The target was a tetratricopeptide repeat protein from Thiorhodovibrio.

Target sequence: MQESEVKTLVDFDGVLRIAQLELPADDYAMILDADAGAPEAECEFGLWLLENGRETLAVEWLQRAAHAGVADAMQWLGKLYARGEGVEQDEAQATEWIKQAAAHGHPIAQRQVAELGL

Starting antibody Fv, with heavy (HC) and light (LC) chains each numbered sequentially: VH: EVKLLESGGGLVKPGGSLKLSCTASGISFSNIYVSWVRQIPEKRLEWVASIKTDGSTYYPDSVAGRFTISRDNVRNILYLQMSSLRSEDTALYYCARLARKAYWGQGTLVTVSS VL: DIVMTQAAFSNPVTLGTSASISCRSTKSVFSLRYLNDPYWYLQKPGQSPQLLIYQIIKRASGVPNRFSSSGSGTDFTLRISRVEAEDVGVYYCAQDSKTSFTFGGGTKLEIK

Structure prediction before any mutation:
Amino acid sequence: MQESEVKTLVDFDGVLRIAQLELPADDYAMILDADAGAPEAECEFGLWLLENGRETLAVEWLQRAAHAGVADAMQWLGKLYARGEGVEQDEAQATEWIKQAAAHGHPIAQRQVAELGL
Amino acid sequence: EVKLLESGGGLVKPGGSLKLSCTASGISFSNIYVSWVRQIPEKRLEWVASIKTDGSTYYPDSVAGRFTISRDNVRNILYLQMSSLRSEDTALYYCARLARKAYWGQGTLVTVSS
Amino acid sequence: DIVMTQAAFSNPVTLGTSASISCRSTKSVFSLRYLNDPYWYLQKPGQSPQLLIYQIIKRASGVPNRFSSSGSGTDFTLRISRVEAEDVGVYYCAQDSKTSFTFGGGTKLEIK
Repeated sequence: MQESEVKTLVDFDGVLRIAQLELPADDYAMILDADAGAPEAECEFGLWLLENGRETLAVEWLQRAAHAGVADAMQWLGKLYARGEGVEQDEAQATEWIKQAAAHGHPIAQRQVAELGL
Repeated sequence: EVKLLESGGGLVKPGGSLKLSCTASGISFSNIYVSWVRQIPEKRLEWVASIKTDGSTYYPDSVAGRFTISRDNVRNILYLQMSSLRSEDTALYYCARLARKAYWGQGTLVTVSS
Repeated sequence: DIVMTQAAFSNPVTLGTSASISCRSTKSVFSLRYLNDPYWYLQKPGQSPQLLIYQIIKRASGVPNRFSSSGSGTDFTLRISRVEAEDVGVYYCAQDSKTSFTFGGGTKLEIK
């Protein structure tokens, strides 16, 4: 893992602070797996960040997972770009991410393509 | 194991104030988006307040300006300060995490009655 | 704002058969802009709510695969195959947005 990739994952001091605070065991394990670069965990960590109000950082992690082929991350990026959450609103990028998710078999994205005429 | 425990409910007259508390073990409120949800007996659930990790707070119109969510990160306590209480605020109040990994307390009853 | 509407009671079902519970949203459940993917909760008698479904179709941890969920336009439907006695309770659909969280009115599952 390159130094720049470590800087965009989770700051090492931040991981240690989370580990020192009481967190459910499965949240802690997910953060460690994402820090190690596991694609599904990168997606789950991005969603955890989003649920906890860290939208800009969430987008960074979801983009890593999406480029690793995680269809859930692609579908979420489509919604985030459409809403301008964590990124500047961009309909063209939103549409492209939804189409990518659908092409990767995401069942909700496939319905979104069909029902929205994408 | 995550445990959430609400307290501070009781009987209060219309126009009065009350402060609810939620204590937690197995999770830190500073690390999660956490909420208060109320339920009138045998009726629907209603979200009433949320606080994010960055301290941003959100409320529905039904309680905006009357309720304040806050937390004490050192003591790991979540609060709901309620003022200008009305009879329609009578409910069981839950402390809850409304995320994919959800946790709910048992609730504390607030009764607003003359 | 987004409103989630449910009938107060399901059609009564025989144990071991299927049940369906419907929720209607004021916006399409496939919207990119208005919904952060609807949820299903179950509140069993005397208990706090528990999460069943998130992101329209995903089961929460520990939820049996006889629970499933789907959407069509503005409708969001929970299906329970092979209903068991422990499934009795009130089922709530819910959605979140950037700044709010909304529950449906709840549907009580009745068994014949």

All structures and outcomes here were computed predictions, not laboratory measurements.

## Variant 1

The substitutions were HC Y103M + LC L32A. HC Tyr103 (CDR-H3) had grazed target Pro24, while LC Leu32 (CDR-L1) lay against target Ala82, Ile98 and Leu116 and made a backbone hydrogen bond to Arg83. Predicted affinity was much lower. HC Met103 found no stable contact, and LC Ala32 reached only Leu116. Alanine was probably too small for that hydrophobic patch, though either substitution could have contributed.

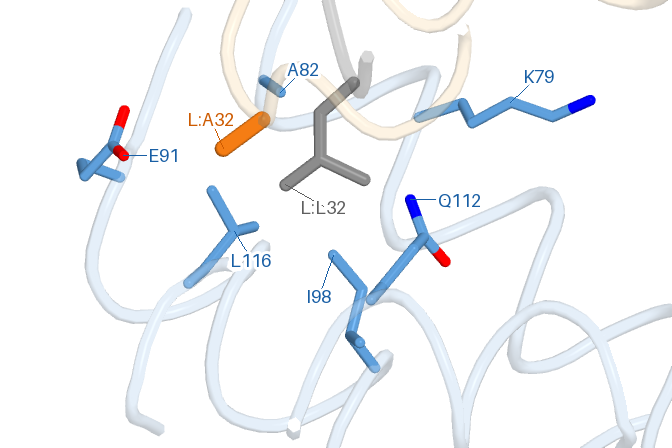
LC L32A near target Ala82, Ile98 and Leu116, with the old side chain gray, the new one orange and target residues blue. The close-ups each come from a single predicted structure, whose polar contacts are dashed; some don't hold up in repeat predictions, and the text doesn't count them.

## Variant 2

HC T53I + HC Y103E again replaced Tyr103, along with Thr53 (CDR-H2), which had touched target Asn52 and hydrogen-bonded to its backbone. Predicted binding was far weaker. HC Ile53 kept the touch but lost the bond, plausibly because it has no hydroxyl. HC Glu103 had no lasting partner.

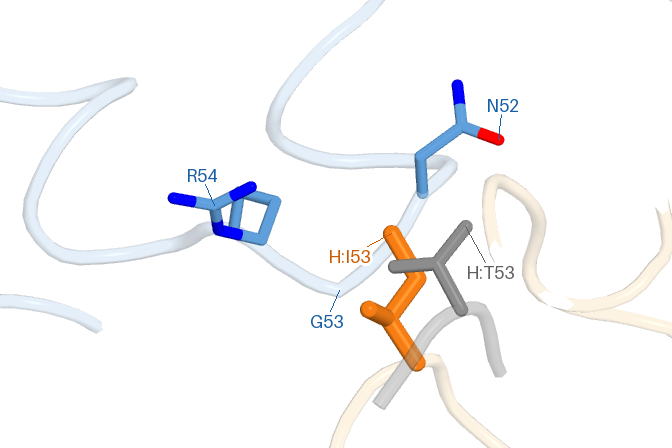
HC T53I beside target Asn52, Gly53 and Arg54.

## Variant 3

In the starting design, HC Tyr33 (CDR-H1) made a backbone hydrogen bond to target Asn52, and LC Asn36 (CDR-L1) hydrogen-bonded to target Arg83. HC Y33R + LC N36L gave higher predicted affinity and became the best design so far. HC Arg33 kept the backbone bond, while LC Leu36 only brushed Lys79. Nearby, HC Ile32 gained contact with Asn52, and HC Thr53 added a backbone-to-backbone bond to it. A firmer hold on Asn52 may have helped, but neither substitution was tested alone.

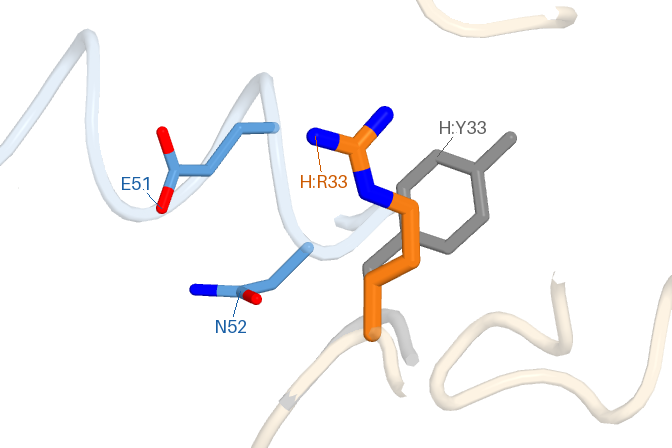
HC Y33R beside target Glu51 and Asn52.

## Variant 4

HC S28H + LC R33Y altered CDR-H1 and CDR-L1. HC Ser28 had shared a backbone-to-backbone hydrogen bond with target Glu22, and LC Arg33 had a backbone bond to target Arg83. Predicted affinity fell far below the best design so far. LC Tyr33 kept its bond and added contacts with Ala82 and Glu91, but HC His28 lost the Glu22 bond. The salt bridge from HC Arg97 to Asp27 also disappeared, so heavy-chain losses may have outweighed the gains.

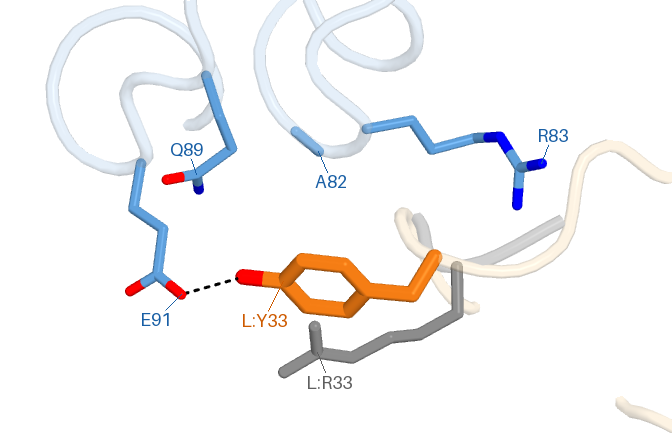
LC R33Y near target Ala82, Arg83 and Glu91.

## Variant 5

HC S28E + LC F30W replaced the same serine and LC Phe30 (CDR-L1), which had rested against target Ile108, Arg111, Gln112 and Glu115, with a backbone bond to Gln112. The result was much weaker predicted binding. LC Trp30 lost Gln112, and HC Glu28 lost Glu22. The larger ring may have fitted poorly, and the new carboxylate may have been repelled by Glu22.

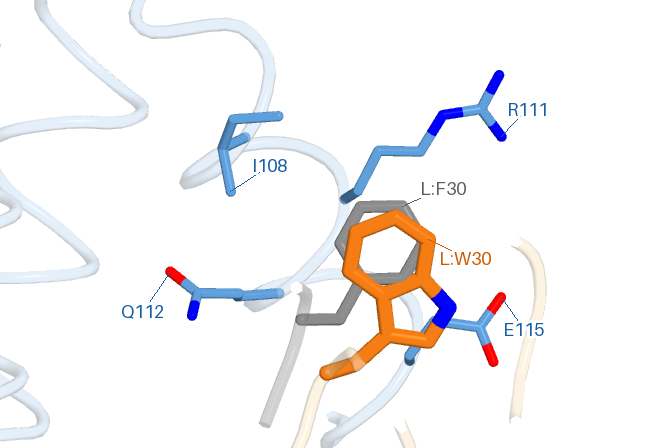
LC F30W among target Ile108, Arg111, Gln112 and Glu115.

## Variant 6

HC Ile32 (CDR-H1) had leaned on target Asn52, and HC Ala99 (CDR-H3) had skimmed target Glu51. With HC I32T + HC A99I, predicted affinity was much lower. Ile99 made fuller contact with Glu51, but Thr32 hardly reached Asn52, the pose moved, and HC Arg33 and Thr53 lost backbone bonds to Asn52. Less bulk at one position or more at the other could have unseated the loops.

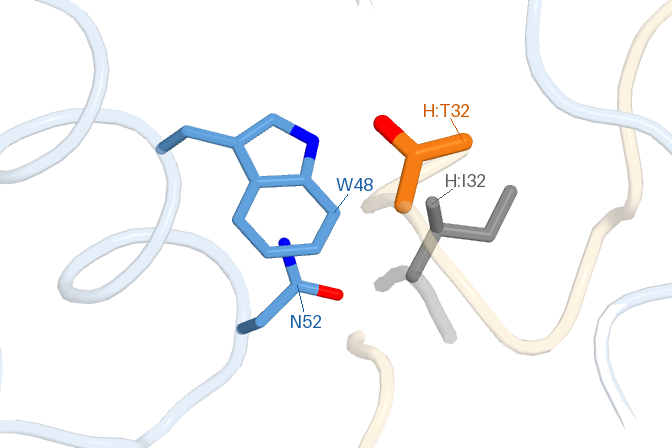
HC I32T near target Trp48 and Asn52.

## Variant 7

Next came HC N31G + LC L35W. HC Asn31 (CDR-H1) had contacted target Leu21, and LC Leu35 (CDR-L1) had sat against target Lys79, Leu80 and Arg83. Binding was predicted to be far weaker. HC Gly31 made only glancing contacts, while LC Trp35 reached Leu50 and Trp76 but left Lys79. HC Lys101 lost its salt bridge to Asp26. Glycine's flexibility or tryptophan's bulk may have disturbed the fit.

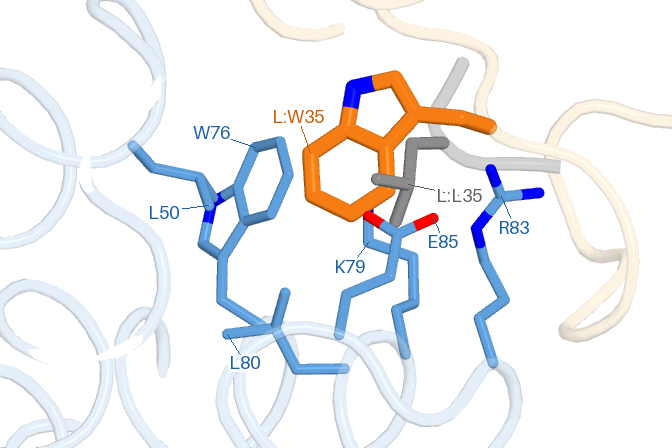
LC L35W among target Leu50, Trp76, Lys79, Leu80 and Arg83.

## Variant 8

HC R100K + HC K101R swapped neighboring CDR-H3 residues. Arg100 had formed a salt bridge with target Glu44; Lys101 had formed one with target Asp26 and touched Asp27 and Trp48. Predicted binding was stronger, making this the best design so far. Lys100 retained Glu44, while Arg101 bridged both Asp26 and Glu44 and lay against Asp27 and Met30. Arginine's broad guanidinium group plausibly suited this acidic cluster, although the substitutions were only tested together.

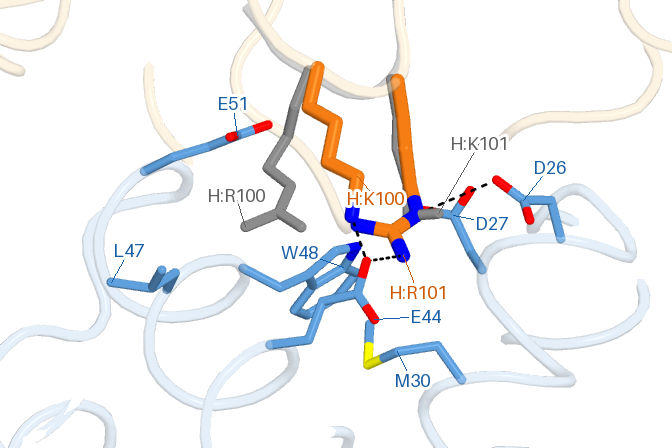
HC R100K + HC K101R near target Asp26, Asp27, Met30 and Glu44.

## Variant 9

HC K52L + LC L32H changed HC Lys52 (CDR-H2), which had touched target Asn52 and Gly53 and formed a salt bridge with Glu55, and LC Leu32 on the Ala82, Ile98 and Leu116 patch. Predicted affinity dropped sharply from the best design so far. Both new residues made only faint contacts. HC Leu52 could not pair with Glu55, and the more polar LC His32 probably suited the hydrophobic patch poorly.

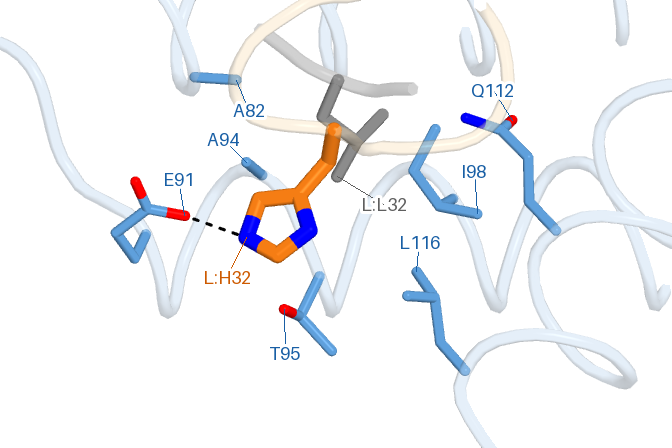
LC L32H near target Ala82, Ile98 and Leu116.

## Variant 10

LC L32I + LC Y34F replaced that leucine again, plus LC Tyr34 (CDR-L1), which had lightly touched target Lys79 and Arg83. Predicted binding was much weaker. Both new residues kept the same partners, so local contacts did not explain the result. Farther away, HC Lys52 lost Asn52, Gly53 and Glu55.

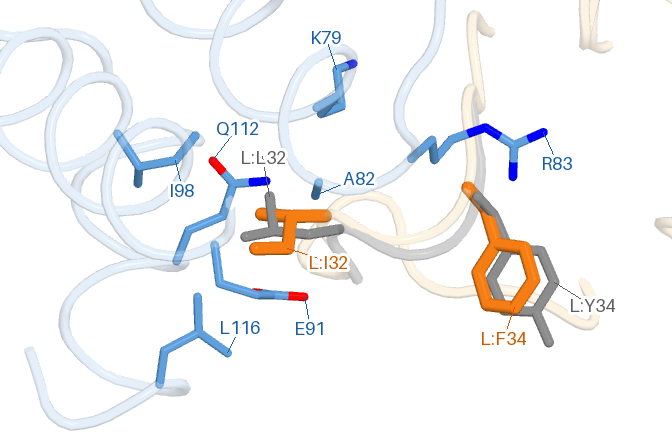
LC L32I + LC Y34F near target Lys79, Ala82, Arg83, Ile98 and Leu116.

## Variant 11

HC S28T + HC A99S revisited the serine bonded to target Glu22 and the alanine skimming target Glu51. Predicted affinity was essentially unchanged, and the variant was not carried forward. Thr28 preserved the backbone bond that histidine and glutamate had lost, and Ser99 stayed at the fringe of Glu51. Both positions apparently tolerated small, similar side chains.

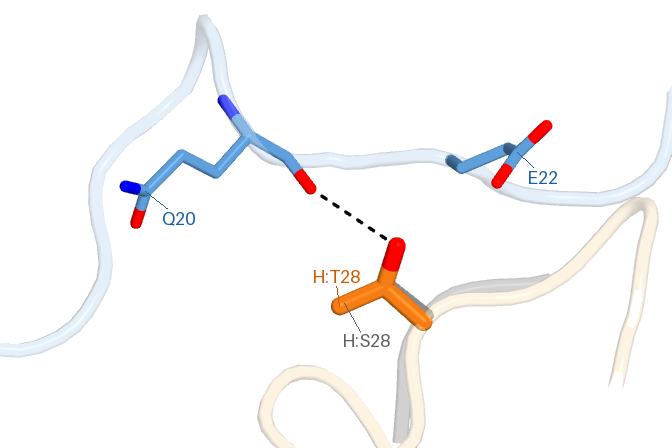
HC S28T beside target Gln20 and Glu22.

## Variant 12

HC I32K + HC K52Q replaced two residues touching target Asn52, with HC Lys52 also contacting Gly53 and Glu55. Predicted affinity came out far lower. HC Lys32 formed a salt bridge with Glu22 instead, HC Gln52 had no consistent contact, and the binder shifted, losing contacts with Pro24 and the backbone bond to Glu22. The new charge pair seemingly could not make up for the lost hold around Asn52.

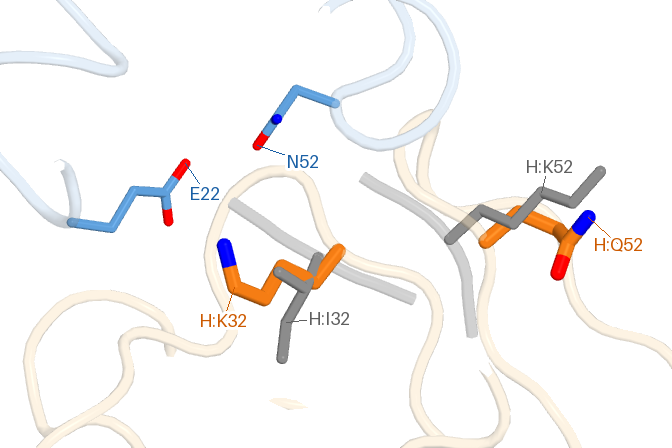
HC I32K + HC K52Q near target Glu22 and Asn52, with the old binder overlaid on the new pose.

## Variant 13

HC Thr53 had hydrogen-bonded to the target Asn52 backbone, and LC Ser31 (CDR-L1) had grazed target Gln112. HC T53I + LC S31T weakened predicted binding greatly. LC Thr31 merely brushed Leu116. HC Ile53 again touched Asn52 without bonding, and HC Lys52 lost its contacts. The repeat suggested that the threonine hydroxyl mattered, though T53I was never tested alone.

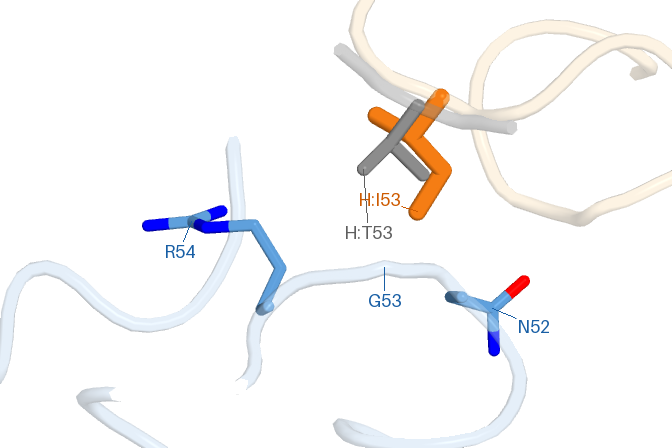
HC T53I next to target Asn52, Gly53 and Arg54.

## Variant 14

HC R101F + LC L35R replaced the arginine bridging target Asp26 and Glu44 and the leucine nestled against target Trp76, Lys79, Leu80 and Arg83. Much lower predicted affinity followed. HC Phe101 touched Asp26, Met30 and Trp48 but could form no salt bridges. LC Arg35 paired with Glu85, yet left Leu80 and sat near the positive Arg83. Lost attraction and new repulsion both probably contributed.

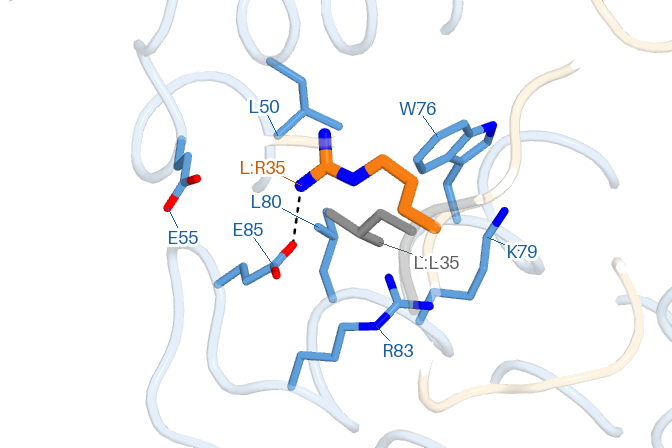
LC L35R near target Trp76, Leu80, Arg83 and Glu85.

## Variant 15

HC R101Y + LC V29Q changed the same arginine and LC Val29 (CDR-L1), which had lightly contacted target Ile108 and Gln112. Predicted binding was far weaker. HC Tyr101 touched Asp26, Asp27 and Trp48 without salt bridges, LC Gln29 had no stable partner, and the pose shifted. As with phenylalanine, a neutral ring seemed a poor replacement for a positive charge.

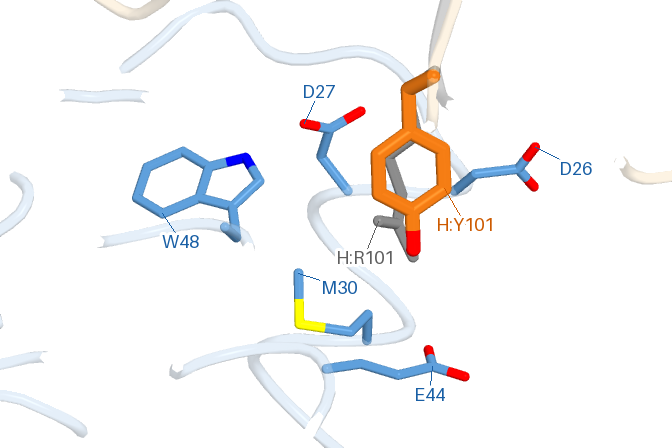
HC R101Y near target Asp26, Asp27, Glu44 and Trp48.

## Final design

The best design overall was variant 8, carrying HC Y33R + HC R100K + HC K101R + LC N36L. Its predicted affinity was higher than the starting design's, and its interface was modelled with confidence.

Final sequence: VH: EVKLLESGGGLVKPGGSLKLSCTASGISFSNIRVSWVRQIPEKRLEWVASIKTDGSTYYPDSVAGRFTISRDNVRNILYLQMSSLRSEDTALYYCARLAKRAYWGQGTLVTVSS VL: DIVMTQAAFSNPVTLGTSASISCRSTKSVFSLRYLLDPYWYLQKPGQSPQLLIYQIIKRASGVPNRFSSSGSGTDFTLRISRVEAEDVGVYYCAQDSKTSFTFGGGTKLEIK

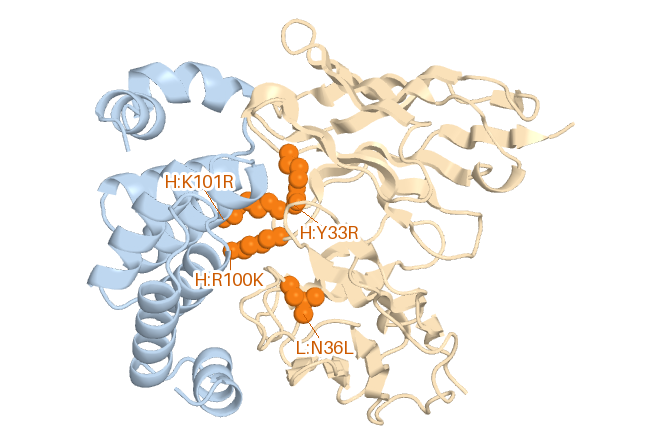
The final complex, with the target pale blue, the binder pale orange and side chains that differ from the start as orange spheres.

## What the predictions favored

Because substitutions came in pairs, these preferences were inferences. The predictions favored positive CDR-H3 side chains facing target Asp26, Asp27 and Glu44: HC Arg97, Lys100 and Arg101. Around target Asn52 and Glu55, they favored HC Ile32 for packing, Arg33 with its backbone bond, Lys52 for charge and Thr53 for hydrogen bonding. Serine or threonine at HC 28 preserved the backbone bond to target Glu22.

On the light chain, they favored hydrophobic residues of particular shapes: Phe30 against target Ile108 and Gln112, Leu32 on Ala82, Ile98 and Leu116, and Leu35 beside Trp76 and Leu80. Even isoleucine at LC 32 appeared in a variant with much weaker predicted binding.

They argued against aromatic rings at HC 101, neutral residues at HC 52, isoleucine at HC 53, tryptophan at LC 30 or 35, and positive charge at LC 35 near target Arg83. A new contact generally did not raise predicted affinity when these anchors were disturbed.